# A two-helix minibinder against a cyclic nucleotide-binding domain

A tyrosine, the only aromatic residue of the site, sits among leucines, methionines and arginines on a largely helical surface flanked by strands and loops. The target is a cyclic nucleotide-binding domain-containing protein from Rhodospirillales, and the binder has 91 residues.

Target: MNYGITVALLRRVPIFASMEAGALKLLAFSSTYLTVDDGEIICHEGDASDGVYVIEAGKVEVLVERGDTRVRVAVVGPNEVVGEMAVILSQPRSATLKALGPGRLVKIDADIFLSTVTGNAESALGVLRILCARLNGMLRRYEDLSRRLDHPG

Starting design: DDLEEEIEALMVEAEMQIEIAFKFAKVLLEKAEEEEEDDDDDESSSQIILLFAALFEFFVYIILYFMIKKLKKRIRRFRRRRRERRRRRRR

Predicted complex (target, then binder):
């Protein structure tokens, strides 16, 4: 495995971008590459959160079950991380991750990821920034939906 | 026409994010209690600020959830009125 290529991928991901080289190498060392087919389930809602996934190529659907239906709450693509919050919070997967088309992922071991991310105030601030960015995105979607309901023409 | 589906997806996402924000605030509260025991004033101040920031984000997510819930009720009323008008015109 060429850890230099994996380190380069991790540097393109905002949560990892400012990490020291040693930490990135540890994450890369603990990781495995996964090739996934269209429609392949990467993990199920409720599964143990044993790793964090970084998307090198392709797209992943984030699906949540409500009754007899699955609701797609997000689609994530290259240089994005998914499944990180369940690991950070030491909780079961909160969503099913499903490949949308063929793809390549890097799975980072949960314990190693957790040790490099949650050990200090700077890491906690990083998590808060992620939650804030999601909140802003959701607010913009809310405003767009509200406007479309008021002005359907 | 898929407006209702988009609102439902946003509602489900909001429910998920509330759970995440709540649990993260709990993690920070537990860390703040641990720092109190270590008697480190500089670290305690940083943990308290982060805890308040996390609690603020949690409550804003809750407010957004209720805003989306109201939006969902508005589209249901809009569709009901449209069905009633079409039914009356056919009769």
């Amino acid at each position: 495995m060429n850890y230099g290529i994996t380190v380069a991928l991790l540097r393109r991901v905002p949560i990892f971008a400012s990490m020291e080289a040693g930490a990135l190498k540890l994450l890369a060392f603990s990781s495995t590459y996964l090739t996934v087919d269209d429609g392949e389930i990467i993990c199920h809602e409720g599964d143990a959160s044993d790793g964090v996934y970084v998307i090198e190529a392709g797209k992943v659907e984030v699906l949540v079950e409500r009754g007899d239906t699955r609701v797609r709450v997000a689609v994530v693509g290259p240089n994005e991380v998914v499944g990180e919050m369940a690991v950070i919070l030491s909780q079961p997967r909160s969503a099913t991750l499903k490949a949308l088309g063929p793809g390549r992922l890097v799975k980072i071991d949960a314990d190693i990821f957790l040790s490099t991310v949650t050990g200090n105030a700077e890491s906690a601030l990083g998590v808060l920034r992620i939650l804030c960015a999601r909140l802003n995105g959701m607010l913009r979607r809310y405003e767009d939906l509200s406007r479309r309901l008021d002005h359907p023409g | 026409d898929d407006l209702e589906e988009e609102i439902e997806a946003l509602m489900v996402e909001a429910e998920m994010q509330i759970e995440i924000a709540f649990k993260f605030a709990k993690v920070l509260l537990e860390k703040a209690e641990e720092e109190e025991e270590d008697d480190d004033d500089d670290e305690s101040s940083s943990q308290i600020i982060l805890l308040f920031a996390a609690l603020f984000e949690f409550f804003v997510y809750i407010i957004l959830y209720f805003m989306i819930k109201k939006l969902k009720k508005r589209i249901r009323r809009f569709r009901r009125r449209r069905r009633e008008r079409r039914r009356r015109r056919r009769r």

All structures and binding outcomes here are predictions, with no measured affinity behind them. Each variant is compared with the working design, the best so far, which is initially the starting design.

## Along the target's helices

I75Y changes the binder's second helix, where Ile75 rests against target Leu149. Predicted binding stays about the same, and the change is set aside. Tyrosine meets the same leucine, so the ring seems to add little at this edge.

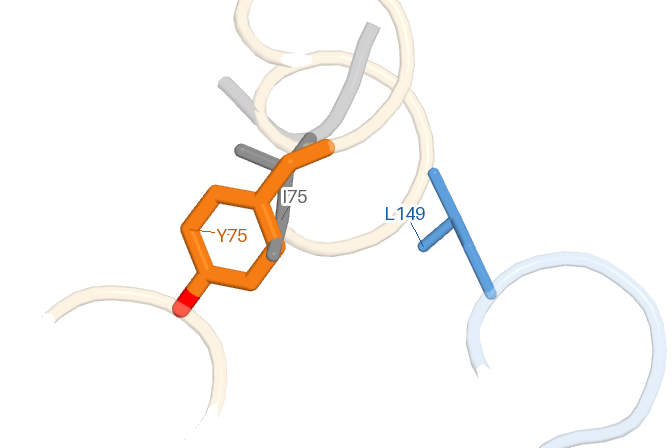
I75Y beside target Leu149, with the old side chain in gray, the new one in orange and target residues in blue. Here and below, any dashes link polar atoms that lie close in one sampled model; the description keeps to bonds found in a majority of the models.

In the binder's first helix, I20E replaces an isoleucine that touches target Met85. This is predicted to make little difference and is not kept. Glutamate reaches Met85 and Leu89, perhaps packing with its carbon stem while its charge stays exposed.

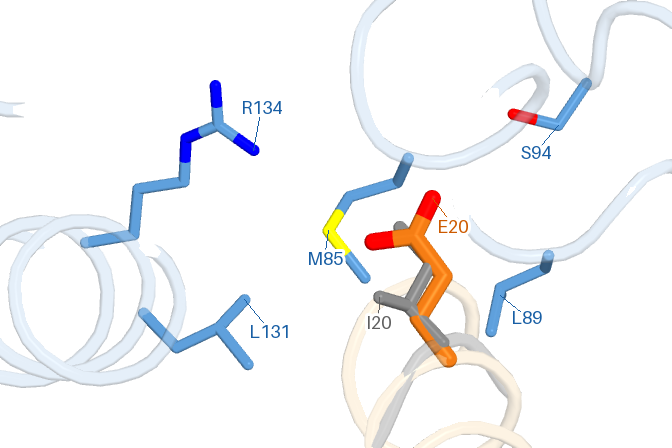
I20E with target Met85, Leu89, Leu131 and Arg134.

L64F enlarges a second-helix leucine lying against target Met138 and Tyr142. Binding is predicted to hold level, so leucine stays. The ring also reaches target Leu135 and Leu139, but the wider contact brings no evident benefit.

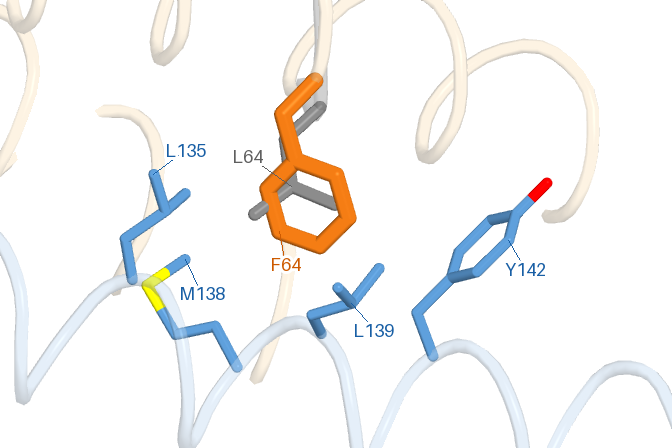
L64F with target Leu135, Met138, Leu139 and Tyr142.

F24K alters the first helix where Phe24 nestles among target Leu89, Ala124, Val127 and Leu128. It is predicted to impair binding severely and is discarded. The complex can no longer be modelled with confidence, so lysine's contacts are unknown. Losing the ring and placing a charge in a nonpolar patch probably both cost something.

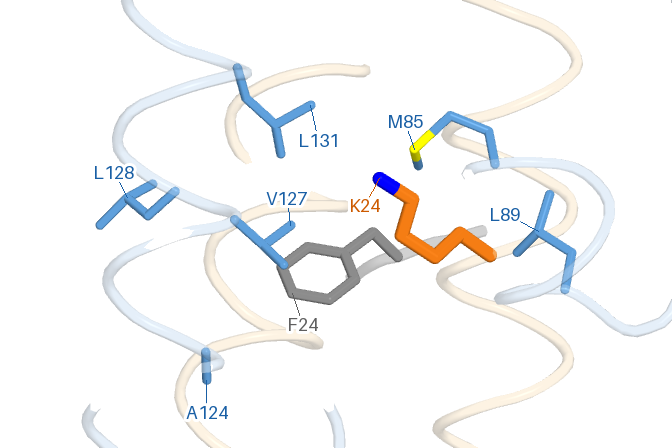
F24K with target Met85, Leu89, Ala124, Val127, Leu128 and Leu131.

E13A trims a first-helix glutamate that touches target Val73 and Met138 and forms a salt bridge with Arg141. Predicted binding hardly moves, and glutamate is retained. Alanine keeps only the Val73 contact, suggesting that this ion pair is dispensable.

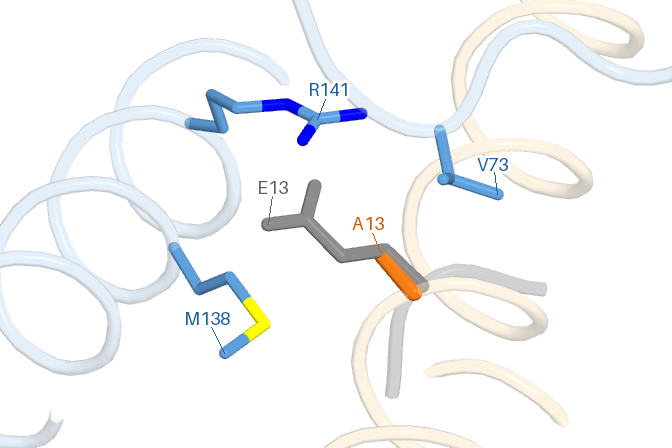
E13A with target Val73, Met138 and Arg141.

L50F changes the second helix where Leu50 meets target Ala121 and Leu125. It is predicted to improve binding, and this variant becomes the working design. Phenylalanine lies against target Asn120, Ala121 and Ala124, whose small side chains plausibly leave room for a flat ring.

The interface also shifts elsewhere. Binder Ile7, Leu10 and Gln17 gain contacts with target Leu149, Leu145 and Met138, respectively, while binder Phe24 leaves target Ala124 and Leu128. The ring's own packing may therefore be only part of the reason.

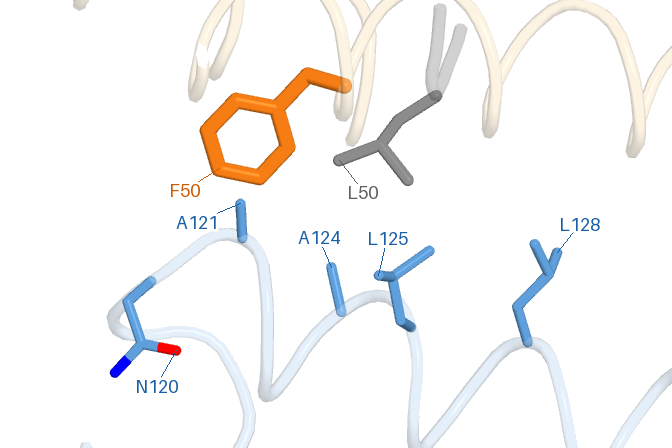
L50F with target Asn120, Ala121, Ala124, Leu125 and Leu128.

## The second helix's outskirts and the target's strands

E43Q removes the charge from binder Glu43, a second-helix residue with no lasting target contact. The predicted effect on binding is negligible, and the change is left out. Glutamine makes no stable contact either, as fits a position outside the interface.

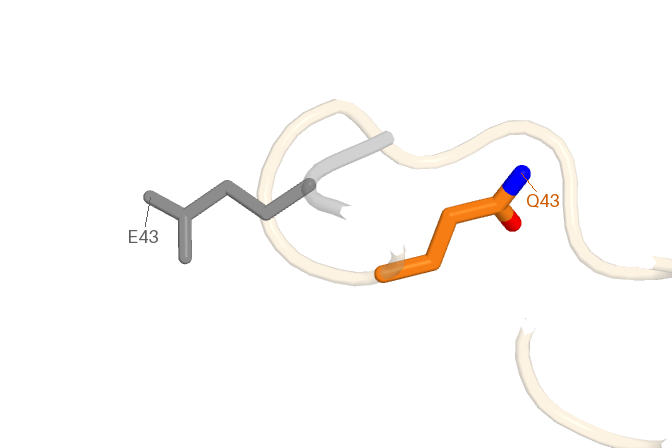
E43Q, with no target residue near enough to be drawn.

V12L lengthens a first-helix valine seated against target strand residues Val64, Arg66, Val71 and Val73. The substitution is predicted to impair binding and is dropped. Leucine keeps Arg66 and Val71 but loses Val64 and Val73. Both side chains are nonpolar, so shape is the likely issue, with compact valine fitting the strands more closely.

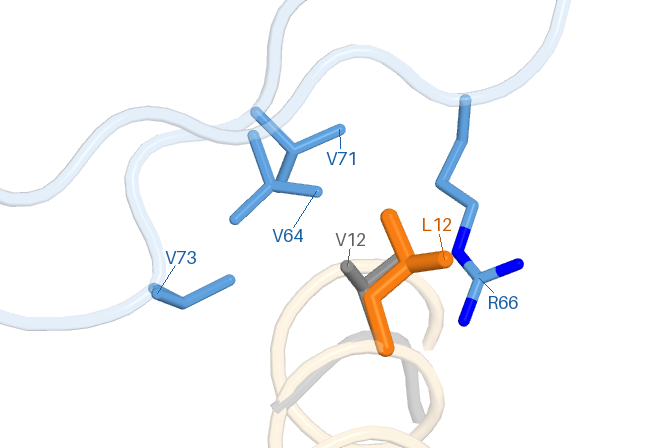
V12L with target Val64, Arg66, Val71 and Val73.

One helical turn along, M16L replaces a methionine that only grazes target Val64, Val73 and Ser94. Binding is predicted to be much as before, so methionine remains. Leucine just brushes Val64 and Ser94, and neither side chain appears to contribute much.

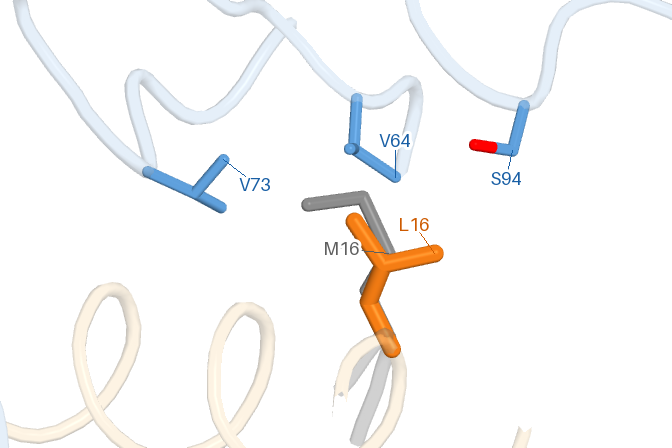
M16L with target Val64, Val73 and Ser94.

## Around target Met138

L64F returns, now alongside binder Phe50, in a design where Leu64 touches target Leu135 and Met138. Here it is predicted to impair binding and is rejected. The ring reaches the same residues as before, but binder Ile7, Leu10 and Val12 lose contact with target Leu149, Leu145 and Val71, respectively. The added bulk may unsettle the pose adopted with Phe50, which could explain why the starting design tolerates it and this one does not.

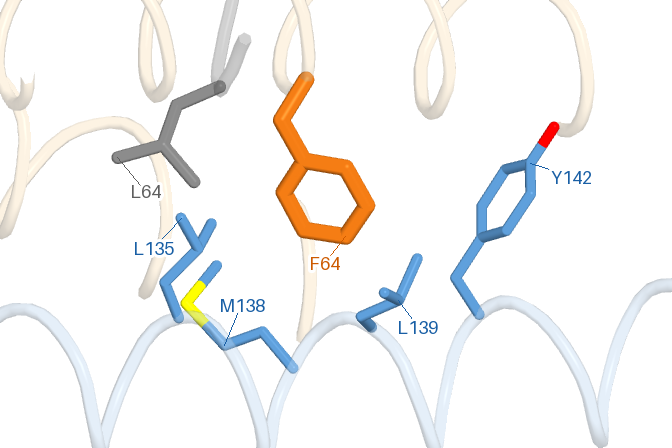
L64F in the Phe50 design, with target Leu135, Met138, Leu139 and Tyr142.

E13A is also repeated, with binder Glu13 still touching target Val73 and Met138 and pairing with Arg141. The prediction is for essentially unchanged binding, and the working design stands. Alanine again touches only Val73, so the salt bridge looks optional in both settings.

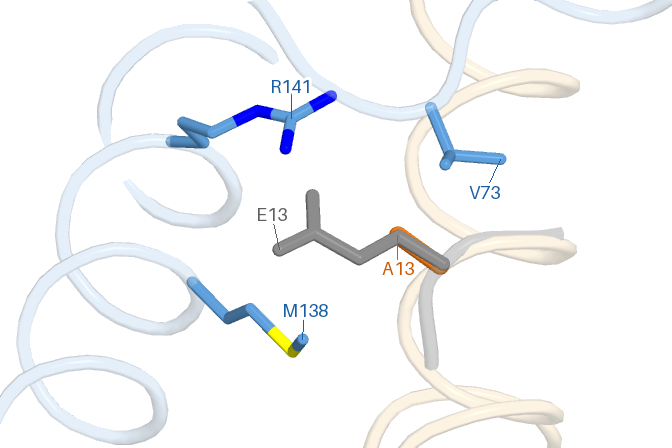
E13A in the Phe50 design, with target Val73, Met138 and Arg141.

## Beside target Ala121 and Leu125

I49F changes the second-helix neighbor of Phe50, an isoleucine resting on target Ala121 and Leu125. Predicted binding is comparable, and the change is not adopted. The new ring keeps those partners and adds Ala124, which Phe50 loses, so the rings may simply trade surface.

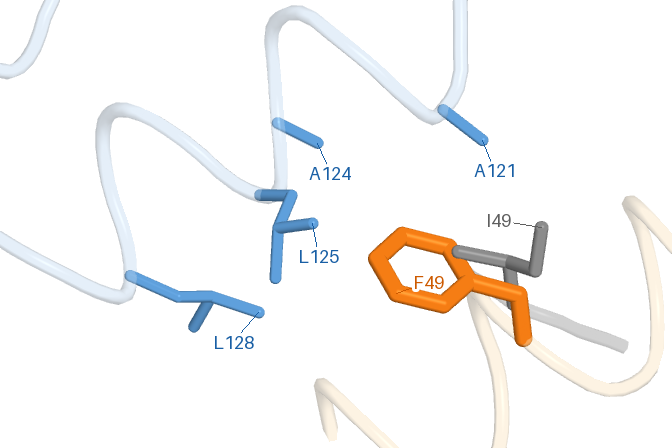
I49F with target Ala121, Ala124, Leu125 and Leu128.

I49W puts tryptophan in place of the same isoleucine against Ala121 and Leu125. This variant is predicted to impair binding, so Ile49 stays. Tryptophan finds no stable target contact, and binder Phe50 loses target Asn120 and Ala124. A spot that accepts isoleucine or phenylalanine seems too tight for the double ring.

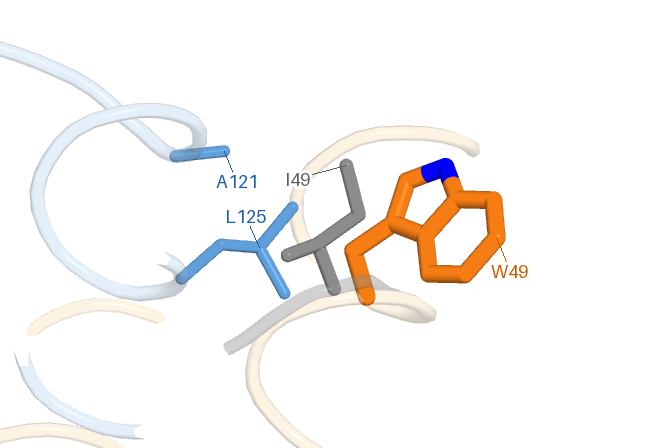
I49W with target Ala121 and Leu125.

## Along the binder's first helix

I7V shortens an isoleucine that touches target Leu145 and Leu149. No appreciable change in binding is predicted, and isoleucine is kept. Valine reaches both leucines, so the extra carbon appears unnecessary.

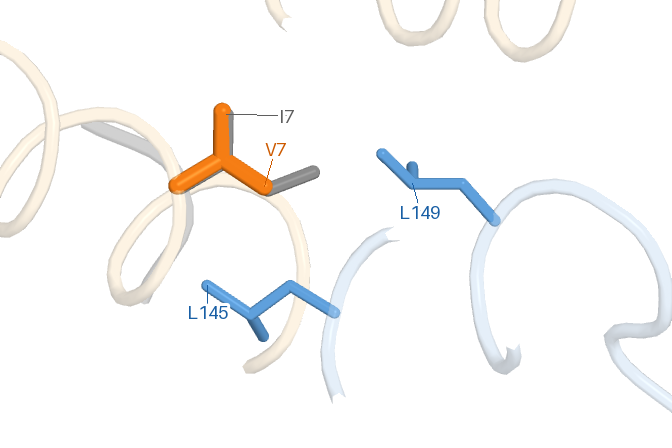
I7V with target Leu145 and Leu149.

E15Q neutralizes a glutamate that forms a salt bridge with target Arg66. Swapping acid for amide is predicted to impair binding, and the variant is set aside. Glutamine has no persistent target contact. Because the side chains are similar in size, the lost charge is the likely cause.

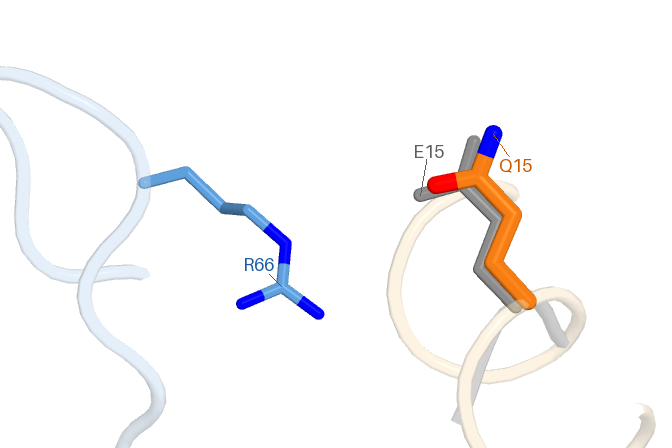
E15Q with target Arg66.

A9E replaces an alanine in faint contact with target strand residues Val71, Arg72 and Val73. The change is predicted to impair binding and goes no further. Glutamate lies against Val71 without forming a salt bridge to Arg72. It may crowd the strand, or shed water without gaining a partner for its charge.

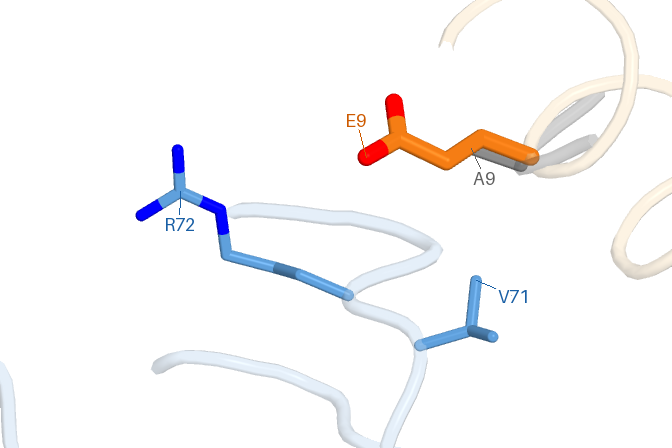
A9E with target Val71 and Arg72.

V27Y enlarges a valine that only just reaches target Leu89. Tyrosine is predicted to improve binding and joins Phe50 in the working design. It packs against target Ile88 and Leu89, probably covering nonpolar surface that valine is too short to bury. Binder Phe24 and Met67 also gain contacts with target Met85 and Leu139, respectively, while binder Ile20 lets go of Leu89.

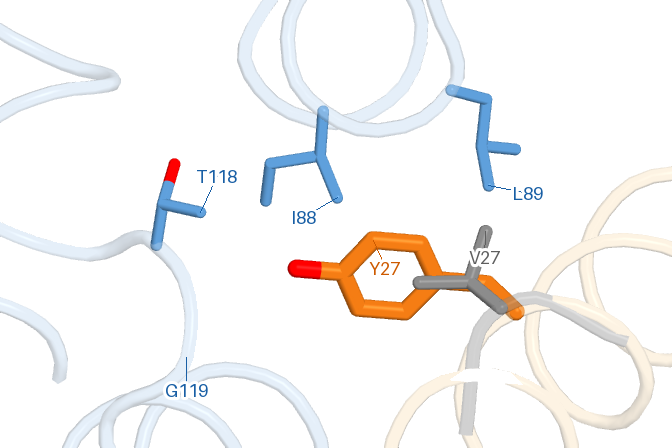
V27Y with target Ile88, Leu89, Thr118 and Gly119.

## The whole interface

The best design carries L50F and V27Y. Together they are predicted to improve binding greatly over the starting design, and the interface is modelled with confidence.

Final design: DDLEEEIEALMVEAEMQIEIAFKFAKYLLEKAEEEEEDDDDDESSSQIIFLFAALFEFFVYIILYFMIKKLKKRIRRFRRRRRERRRRRRR

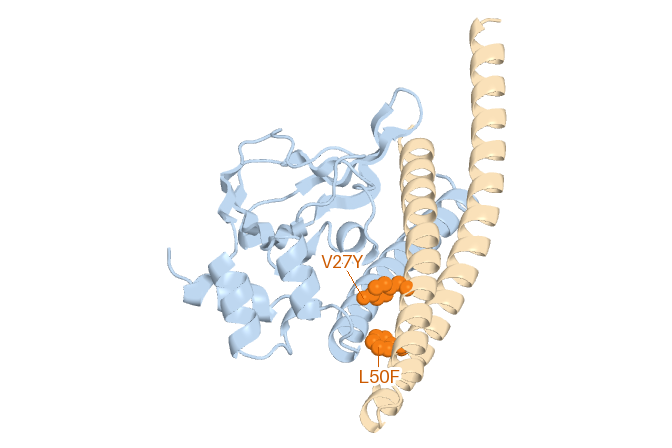
The final complex, with the target in pale blue, the binder in pale orange and the changed side chains, Tyr27 and Phe50, as orange spheres.

The predictions favor a binder that covers the target's nonpolar helical surface with well-placed rings. Binder Phe24 lies against target Met85, Ile88, Val127 and Leu131, Tyr27 against Ile88 and Leu89, and Phe50 against Asn120, Ala121 and Ala124. Beside Phe50, position 49 accepts isoleucine or phenylalanine. Further along, binder Leu10, Leu64 and Met67 gather around target Met138, with Leu10 and Met67 also reaching Tyr142, though of these only Leu64 is varied here.

At the target's strands, the predictions favor small binder side chains, Ala9 and Val12, and a negative charge at position 15 to pair with target Arg66. The salt bridge from binder Glu13 to target Arg141 seems less important, and binder positions 7, 16, 20, 43 and 75 tolerate the substitutions tried.

The models argue most strongly against lysine at binder position 24. They also disfavor glutamate at 9, leucine at 12, glutamine at 15, tryptophan at 49 and, once Phe50 is present, phenylalanine at 64. Extra bulk appears to help only where the target offers uncovered surface and the neighboring contacts can accommodate it.